Biochemist: How does a binder grip a surface where leucines and isoleucines lie among charged side chains and exposed backbone? That is the problem posed by this AbiEi family antitoxin domain-containing protein, from a type IV toxin-antitoxin system in Oscillospiraceae.

Target: MNVERGLYVQSNAWEDDFYLLQQKYGRGIYSHDTALYLLGYSDRTPARYTMTFPKGYNAPSLKQEDLIVKRVILENYNFGIIKIQSPSGNPICVYDLERTLCDILRGSGSDIQIVGAAMKRYAASKDKDIHKLMQYAEQLRVKPKVLRYMEILL

Starting nanobody: QVQLVESGGGLVQAGGSLRLSCAASGFTLGFDPAYWYRQAPGKEREWVAAIIGAGGNTRYADSVKGRFTISRDNAKNTVYLQMNSLKPEDTAVYYCNVQSRYGSSDQYNYWGQGTQVTVSA

A model of the two together, with the target as the first chain:
């Protein structure tokens, strides 16, 4: 059992959907509402997992998965990736909190109640990194949306 | 300094109960995902339980389901593991783990030093 930063693959890995799905699709990073859940910023267990892939990634079996698939250019794929534990204790890759807060605002965005709750919790947190959040927001072109939340909540 | 300190271990007869505590200092637990692991002599460390988010989303290893309950009390900055109906196979050092961003952008896992639980037949 090999560990990065104190994370261990468990004997239950064969039944851990988060772990197995990412082993099958190694370029997929858990994102959006799924990342919020995994990071403890949403109490809703996602009905469908969201993964983000680099633009141009093509796996024919991916269309058969019950997944929400996002694709981004490589420049936007490569930042904010962290390794954490799944709810069953196995190592998985997910986007960090600041990246995730930006992801859930892109396009039509995630459910407004989910976004609002996550932003409120983030603003109240002593662990927030506003500089990092704004840097990611600019890169992902959601800076005005992020500023609106931060202006009201801070 | 970030520190996690487990307590509440000890010797107990089979069928008994113990409550483990994991007190965090140097940072606020908030709703950071928290985990209990255990390691018996000669075995690999194994995951036991997790608590994720504010709503008490909890998960348990099959071997402890129905007997153990993980919880947290943010006012006391503490995660708990209530262990009921203990069996000799539960004998191990129990470790608290918290997935927290505090103190380092590249450090997401903090471990306590462990507390011994010994269950006699």
């Amino acid at each position: 059992m090999n560990v990065e930063r104190g994370l261990y693959v468990q004997s239950n890995a064969w039944e851990d959907d988060f772990y197995l799905l990412q082993q099958k699709y190694g370029r997929g990073i858990y994102s959006h509402d799924t990342a919020l859940y995994l990071l403890g910023y949403s109490d809703r267990t996602p009905a469908r997992y969201t993964m983000t892939f680099p633009k141009g990634y093509n796996a024919p079996s991916l269309k058969q998965e019950d997944l929400i698939v996002k694709r981004v250019i490589l420049e936007n794929y490569n930042f904010g990736i962290i390794k954490i534990q799944s709810p069953s204790g196995n190592p998985i890759c997910v986007y960090d909190l600041e990246r995730t807060l930006c992801d859930i605002l892109r396009g039509s965005g995630s459910d407004i109640q989910i976004v609002g709750a996550a932003m409120k919790r983030y603003a109240a947190s002593k662990d927030k990194d506003i500089h990092k959040l704004m840097q990611y927001a600019e890169q992902l072109r959601v800076k005005p949306k992020v500023l609106r939340y931060m202006e009201i909540l801070l | 300094q970030v520190q996690l300190v487990e307590s509440g271990g000890g010797l107990v007869q089979a069928g008994g109960s113990l409550r483990l505590s994991c007190a965090a200092s140097g940072f606020t637990l908030g709703f950071d995902p928290a985990y209990w692991y255990r390691q018996a002599p000669g075995k690999e460390r194994e995951w036991v339980a997790a608590i994720i988010g504010a709503g008490g989303n909890t998960r348990y290893a099959d071997s402890v389901k129905g007997r153990f309950t993980i919880s947290r009390d943010n006012a006391k900055n503490t995660v708990y593991l209530q262990m009921n109906s203990l069996k000799p196979e539960d004998t191990a050092v129990y470790y608290c783990n918290v997935q927290s961003r505090y103190g380092s952008s590249d450090q997401y896992n903090y471990w306590g030093q462990g507390t011994q639980v010994t269950v006699s037949a």

Structural biologist: The structures, like every gain, loss or tie, are computed rather than measured. Numbering is sequential along each chain, and each round is compared with the parent sequence, the best design so far.

Biochemist: In the binder's CDR2, Ala50 grazes target Pro87, and Gly53 grazes target Gly40 and Asp43. How would binding shift with A50I and G53E?

Structural biologist: It is predicted to weaken sharply, and no reliable binding mode emerges. Crowding or repulsion from target Asp43 could be responsible, but the substitutions cannot be judged separately.

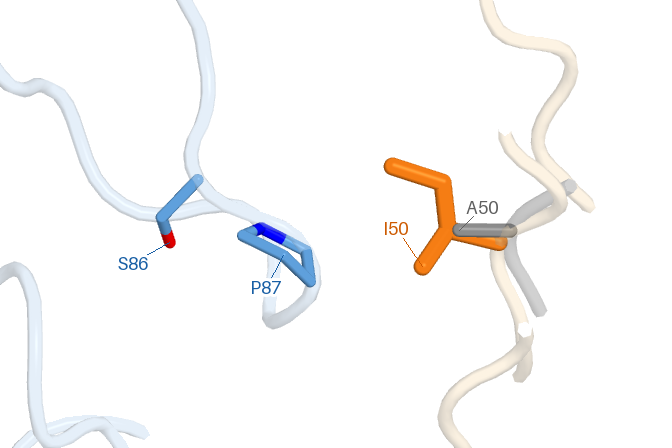
A50I near target Ser86 and Pro87, with the old side chain gray, the new one orange and target residues blue. Throughout, dashed lines are the polar contacts of just the one model drawn; the description keeps to bonds found in a majority of the models.

Biochemist: Binder Gly30, in CDR1, has no lasting target contact. Does G30E sacrifice predicted binding strength?

Structural biologist: No, predicted strength improves, and G30E enters the parent sequence. The pose shifts and binder Gln99 gains a hydrogen bond to target Gln85, while other contacts lapse. Glu30 itself finds no steady partner, so the cause is unclear.

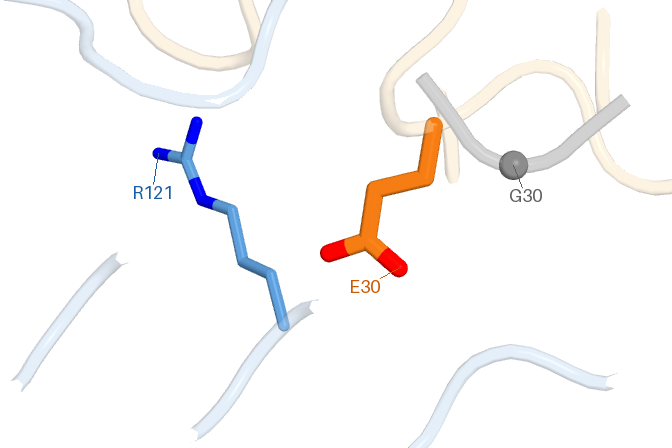
G30E with target Arg121.

Biochemist: Binder Tyr35 lies against target Gln85 and hydrogen-bonds to the backbone there and at Ser86. Which direction does binding move with Y35K?

Structural biologist: Steeply downward, in the prediction. Lysine touches target Pro87 instead, and binder Asn97 and Gln99 also lose their bonds to Gln85. The ring probably organizes this polar network.

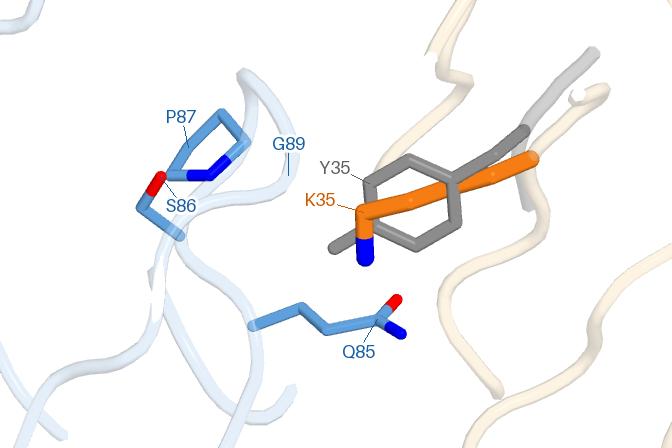
Y35K with target Gln85, Ser86, Pro87 and Gly89.

Biochemist: Binder Ile52 rests against target Tyr37 and Pro87. Does I52M cost us anything?

Structural biologist: No, it is predicted to gain binding, and it is kept. Methionine retains both contacts and reaches target Leu38, while binder Trp47 engages Pro87. The longer, flexible chain seems to fill this hydrophobic patch better.

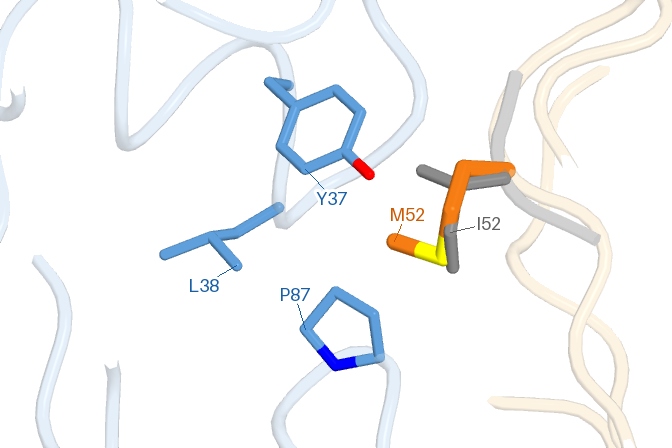
I52M with target Tyr37, Leu38 and Pro87.

Biochemist: Binder Phe31 leans on target Arg121. If the F31T variant were built, would it be expected to beat the parent sequence?

Structural biologist: Probably not; they'd be even, so the parent stands. Threonine hydrogen-bonds to target Arg121 and the Gly40 backbone, and binder Glu30 and Asp32 form salt bridges with Arg121. These may just offset losing the ring.

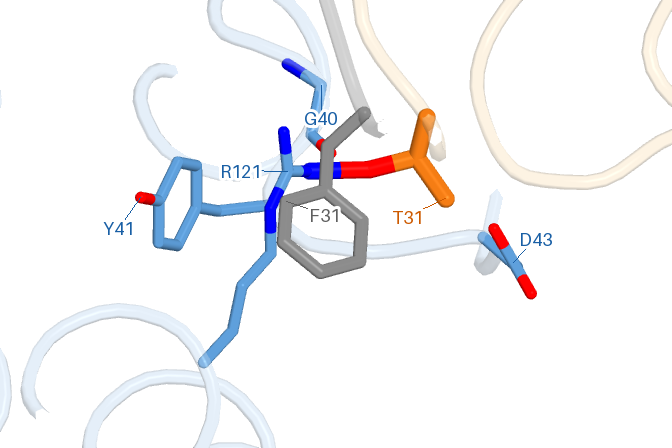
F31T with target Gly40, Tyr41, Asp43 and Arg121.

Biochemist: The backbone of binder Ala54 hydrogen-bonds to target Asp43. How would binding shift with A54G?

Structural biologist: It is expected to weaken. That bond survives, but binder Asn57 loses its bond to the Asp43 backbone. Glycine may leave CDR2 too flexible.

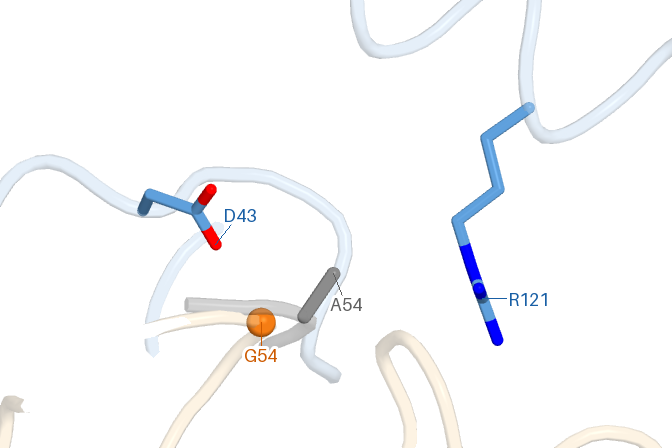
A54G with target Asp43 and Arg121.

Biochemist: In CDR3, binder Arg101 touches target Leu97 and forms a salt bridge with Glu98, though target Lys132 is close. Does R101D sacrifice strength?

Structural biologist: Yes, a great deal of predicted strength, and the model cannot place the binder with confidence. Aspartate would bring a short, negative side chain toward acidic target Glu98.

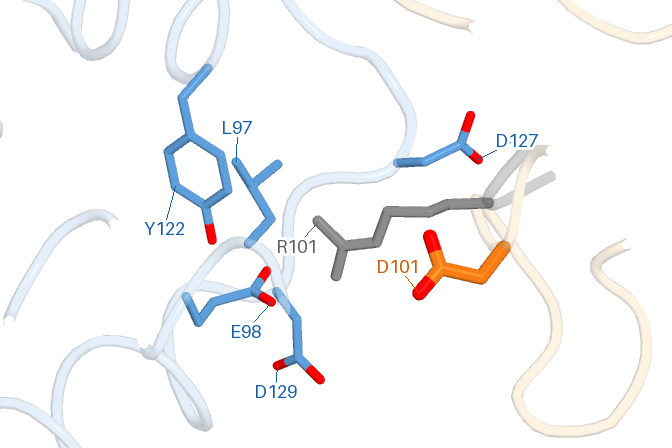
R101D laid onto the parent's pose, with target Leu97, Glu98, Tyr122, Asp127 and Asp129.

Biochemist: Binder Tyr102 only brushes target Asp127. Which way does binding move with Y102K?

Structural biologist: Downward, by the computation. Lysine does form a salt bridge with Asp127, but binder Asn57 and Gln99 lose contacts with target Asp43 and Gln85. An exposed ion pair may be worth too little to compensate.

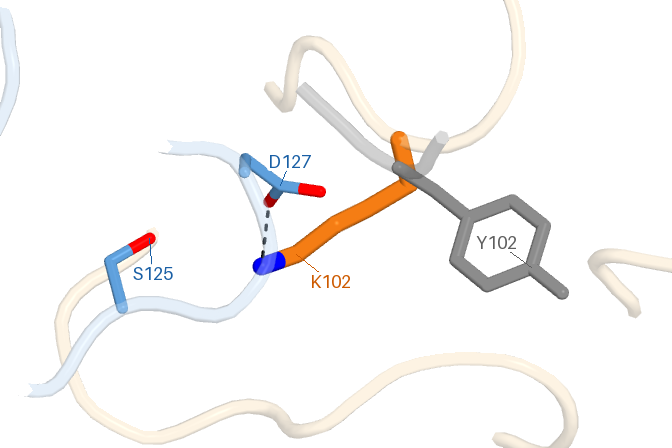
Y102K with target Ser125 and Asp127.

Biochemist: Binder Pro33 sits against target Leu39 and Gly40. Is there a cost to P33F?

Structural biologist: Yes, much of the predicted binding is lost. Phenylalanine meets target Leu38 instead, the pose shifts, and binder Trp47 leaves target Pro87. The site probably needs proline's particular shape.

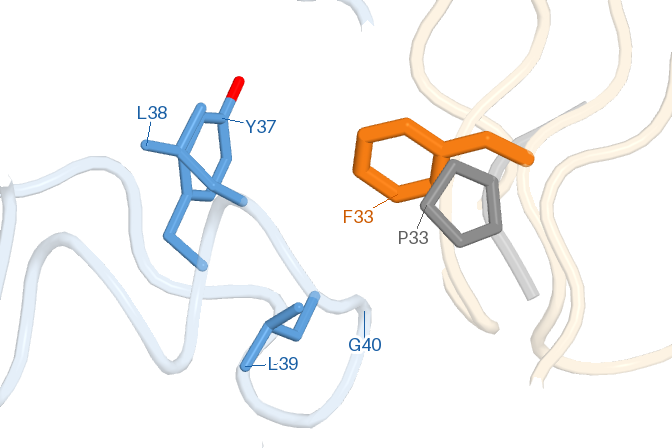
P33F with target Tyr37, Leu38, Leu39 and Gly40.

Biochemist: Binder Tyr108 has no persistent partner in the current parent. Is a Y108L variant predicted to bind better?

Structural biologist: No, the two are predicted to be about level, and the parent stays. Leucine touches target Val3 and Arg5, but these contacts near the chain's end apparently add little.

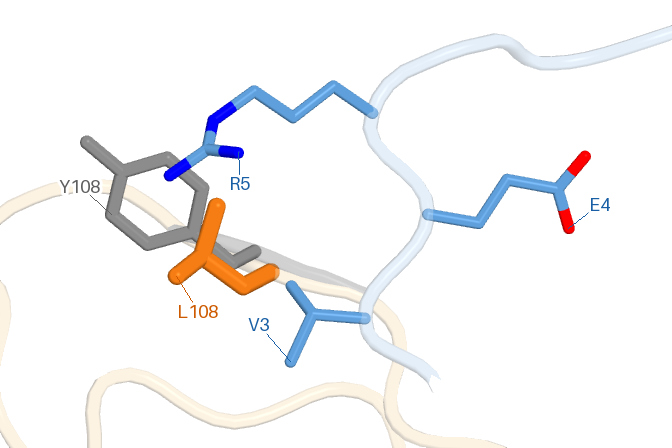
Y108L with target Val3, Glu4 and Arg5.

Biochemist: Binder Ser105 lies against target Asp129 and Lys132. What would S105F do to binding?

Structural biologist: Modelled binding weakens. Phenylalanine keeps only the Lys132 contact, and binder Gln107 leaves target Ile84. A large nonpolar ring may suit these charged surroundings poorly.

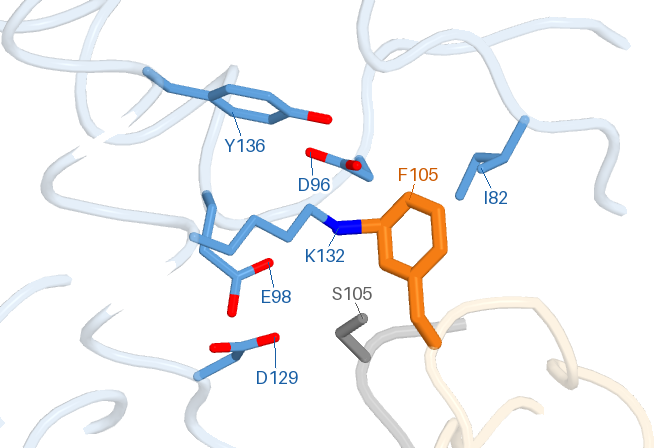
S105F with target Ile82, Asp96, Glu98, Asp129, Lys132 and Tyr136.

Biochemist: Back to binder Arg101, beside target Leu97 and Glu98. Does R101N sacrifice strength?

Structural biologist: Yes, heavily in the prediction, with no dependable pose. Since neutral asparagine fares badly too, repulsion alone cannot explain the aspartate result. Arginine's reach, its positive charge or both seem necessary.

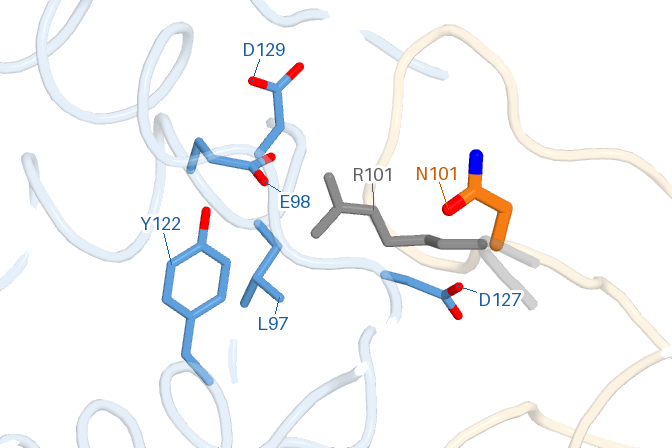
R101N with target Leu97, Glu98, Tyr122, Asp127 and Asp129.

Biochemist: Binder Gln99 contacts target Ile84 and Gln85, hydrogen-bonding to the latter's backbone. Where does binding go with Q99R?

Structural biologist: Far downward, computationally, and the complex has no convincing arrangement. A long, charged side chain may not fit against this strand.

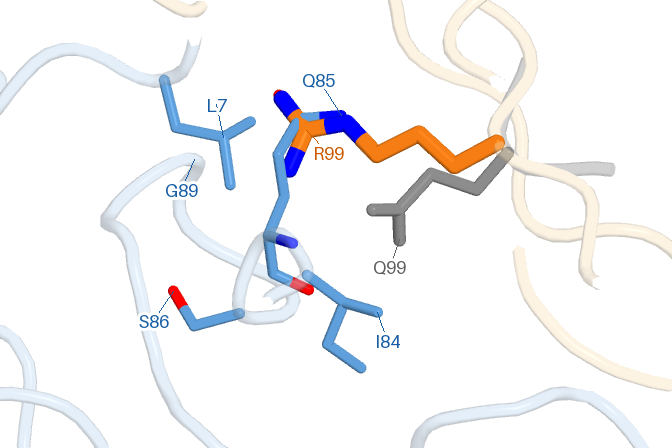
Q99R laid onto the parent's pose, with target Leu7, Ile84, Gln85, Ser86 and Gly89.

Biochemist: Binder Phe31 still leans on target Arg121, and binder Tyr108 remains unengaged. Do F31T and Y108Q together cost us anything?

Structural biologist: No, predicted binding rises, and both join the parent. Thr31 again bonds to target Gly40 and Arg121, with the flanking salt bridges, while Gln108 has no steady contact. F31T alone was neutral, so Y108Q seems to contribute, but whether it needs Thr31 is unknown, and its contacts offer no explanation.

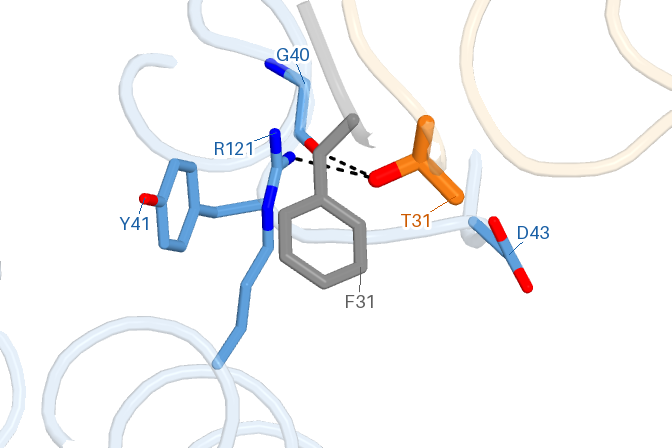
F31T with target Gly40, Tyr41, Asp43 and Arg121.

Biochemist: Binder Met52 touches target Tyr37, Leu38 and Pro87. Binder Gln107 touches target Leu39, Ile82 and Ile84 and bonds to the Leu39 backbone. Would M52I with Q107G beat the parent?

Structural biologist: Probably not; it is predicted to fall far short. Isoleucine keeps only Pro87, and glycine holds nothing steadily. Both remove hydrophobic contact, and isoleucine was the poorer choice earlier, but the loss cannot be apportioned.

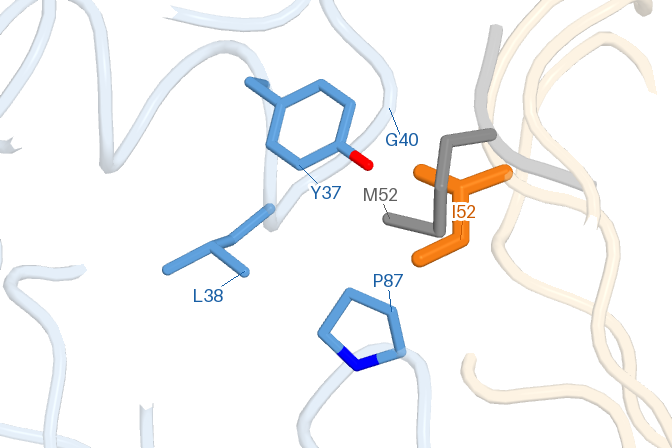
M52I with target Tyr37, Leu38, Gly40 and Pro87.

Biochemist: Binder Pro33 still rests on target Leu39 and Gly40. How would binding shift with P33V?

Structural biologist: It is expected to weaken. Valine only skims target Leu38, Leu39 and Gly40, while binder Thr31 loses its hydrogen bonds and Glu30 its salt bridge. With both large and small replacements losing ground, proline's rigid ring may be what positions CDR1.

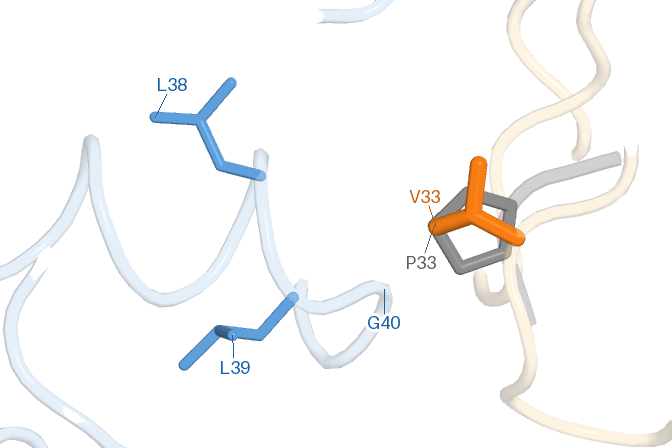
P33V with target Leu38, Leu39 and Gly40.

Biochemist: Binder Gln99 touches target Ile84 and bonds to the Gln85 backbone. Does Q99D sacrifice strength?

Structural biologist: Yes, the predicted loss is large, and no trustworthy pose is found. Aspartate and arginine both do badly, suggesting that this spot needs a neutral amide of glutamine's length.

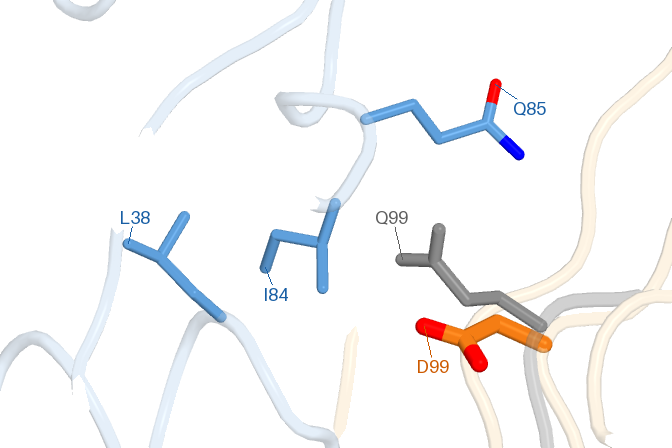
Q99D laid onto the parent's pose, with target Leu38, Ile84 and Gln85.

Biochemist: Which design comes out best overall?

Structural biologist: The one carrying G30E, F31T, I52M and Y108Q. It is predicted to bind far better than the start, with a confidently modelled interface.

Final nanobody: QVQLVESGGGLVQAGGSLRLSCAASGFTLETDPAYWYRQAPGKEREWVAAIMGAGGNTRYADSVKGRFTISRDNAKNTVYLQMNSLKPEDTAVYYCNVQSRYGSSDQQNYWGQGTQVTVSA

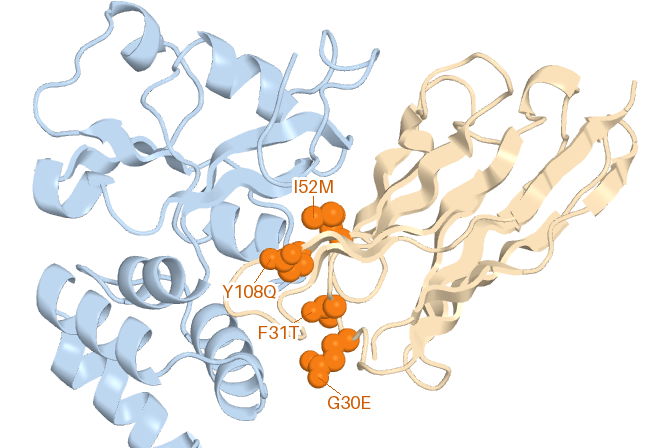
The final complex, target pale blue and binder pale orange, with side chains that differ from the start as orange spheres.

Biochemist: So what does this target want from a binder?

Structural biologist: The predictions favor neutral hydrogen-bonding groups around target Gln85, especially binder Tyr35 and Gln99, supported by binder Tyr37, Asn97 and Asn109. They favor close nonpolar fits: binder Met52 and Trp47 at target Pro87, and Pro33 and Gln107 at target Leu39. Charges work in specific places, with binder Arg101 reaching target Glu98, and binder Glu30 and Asp32 flanking Thr31 at target Arg121.

They disfavor charge at binder positions 35 and 99, short replacements for Arg101, replacing Pro33, glycine at 54 and a bulky ring at 105. An added salt bridge, as with binder Lys102, does not ensure stronger predicted binding, so the contacts already in place deserve protection first.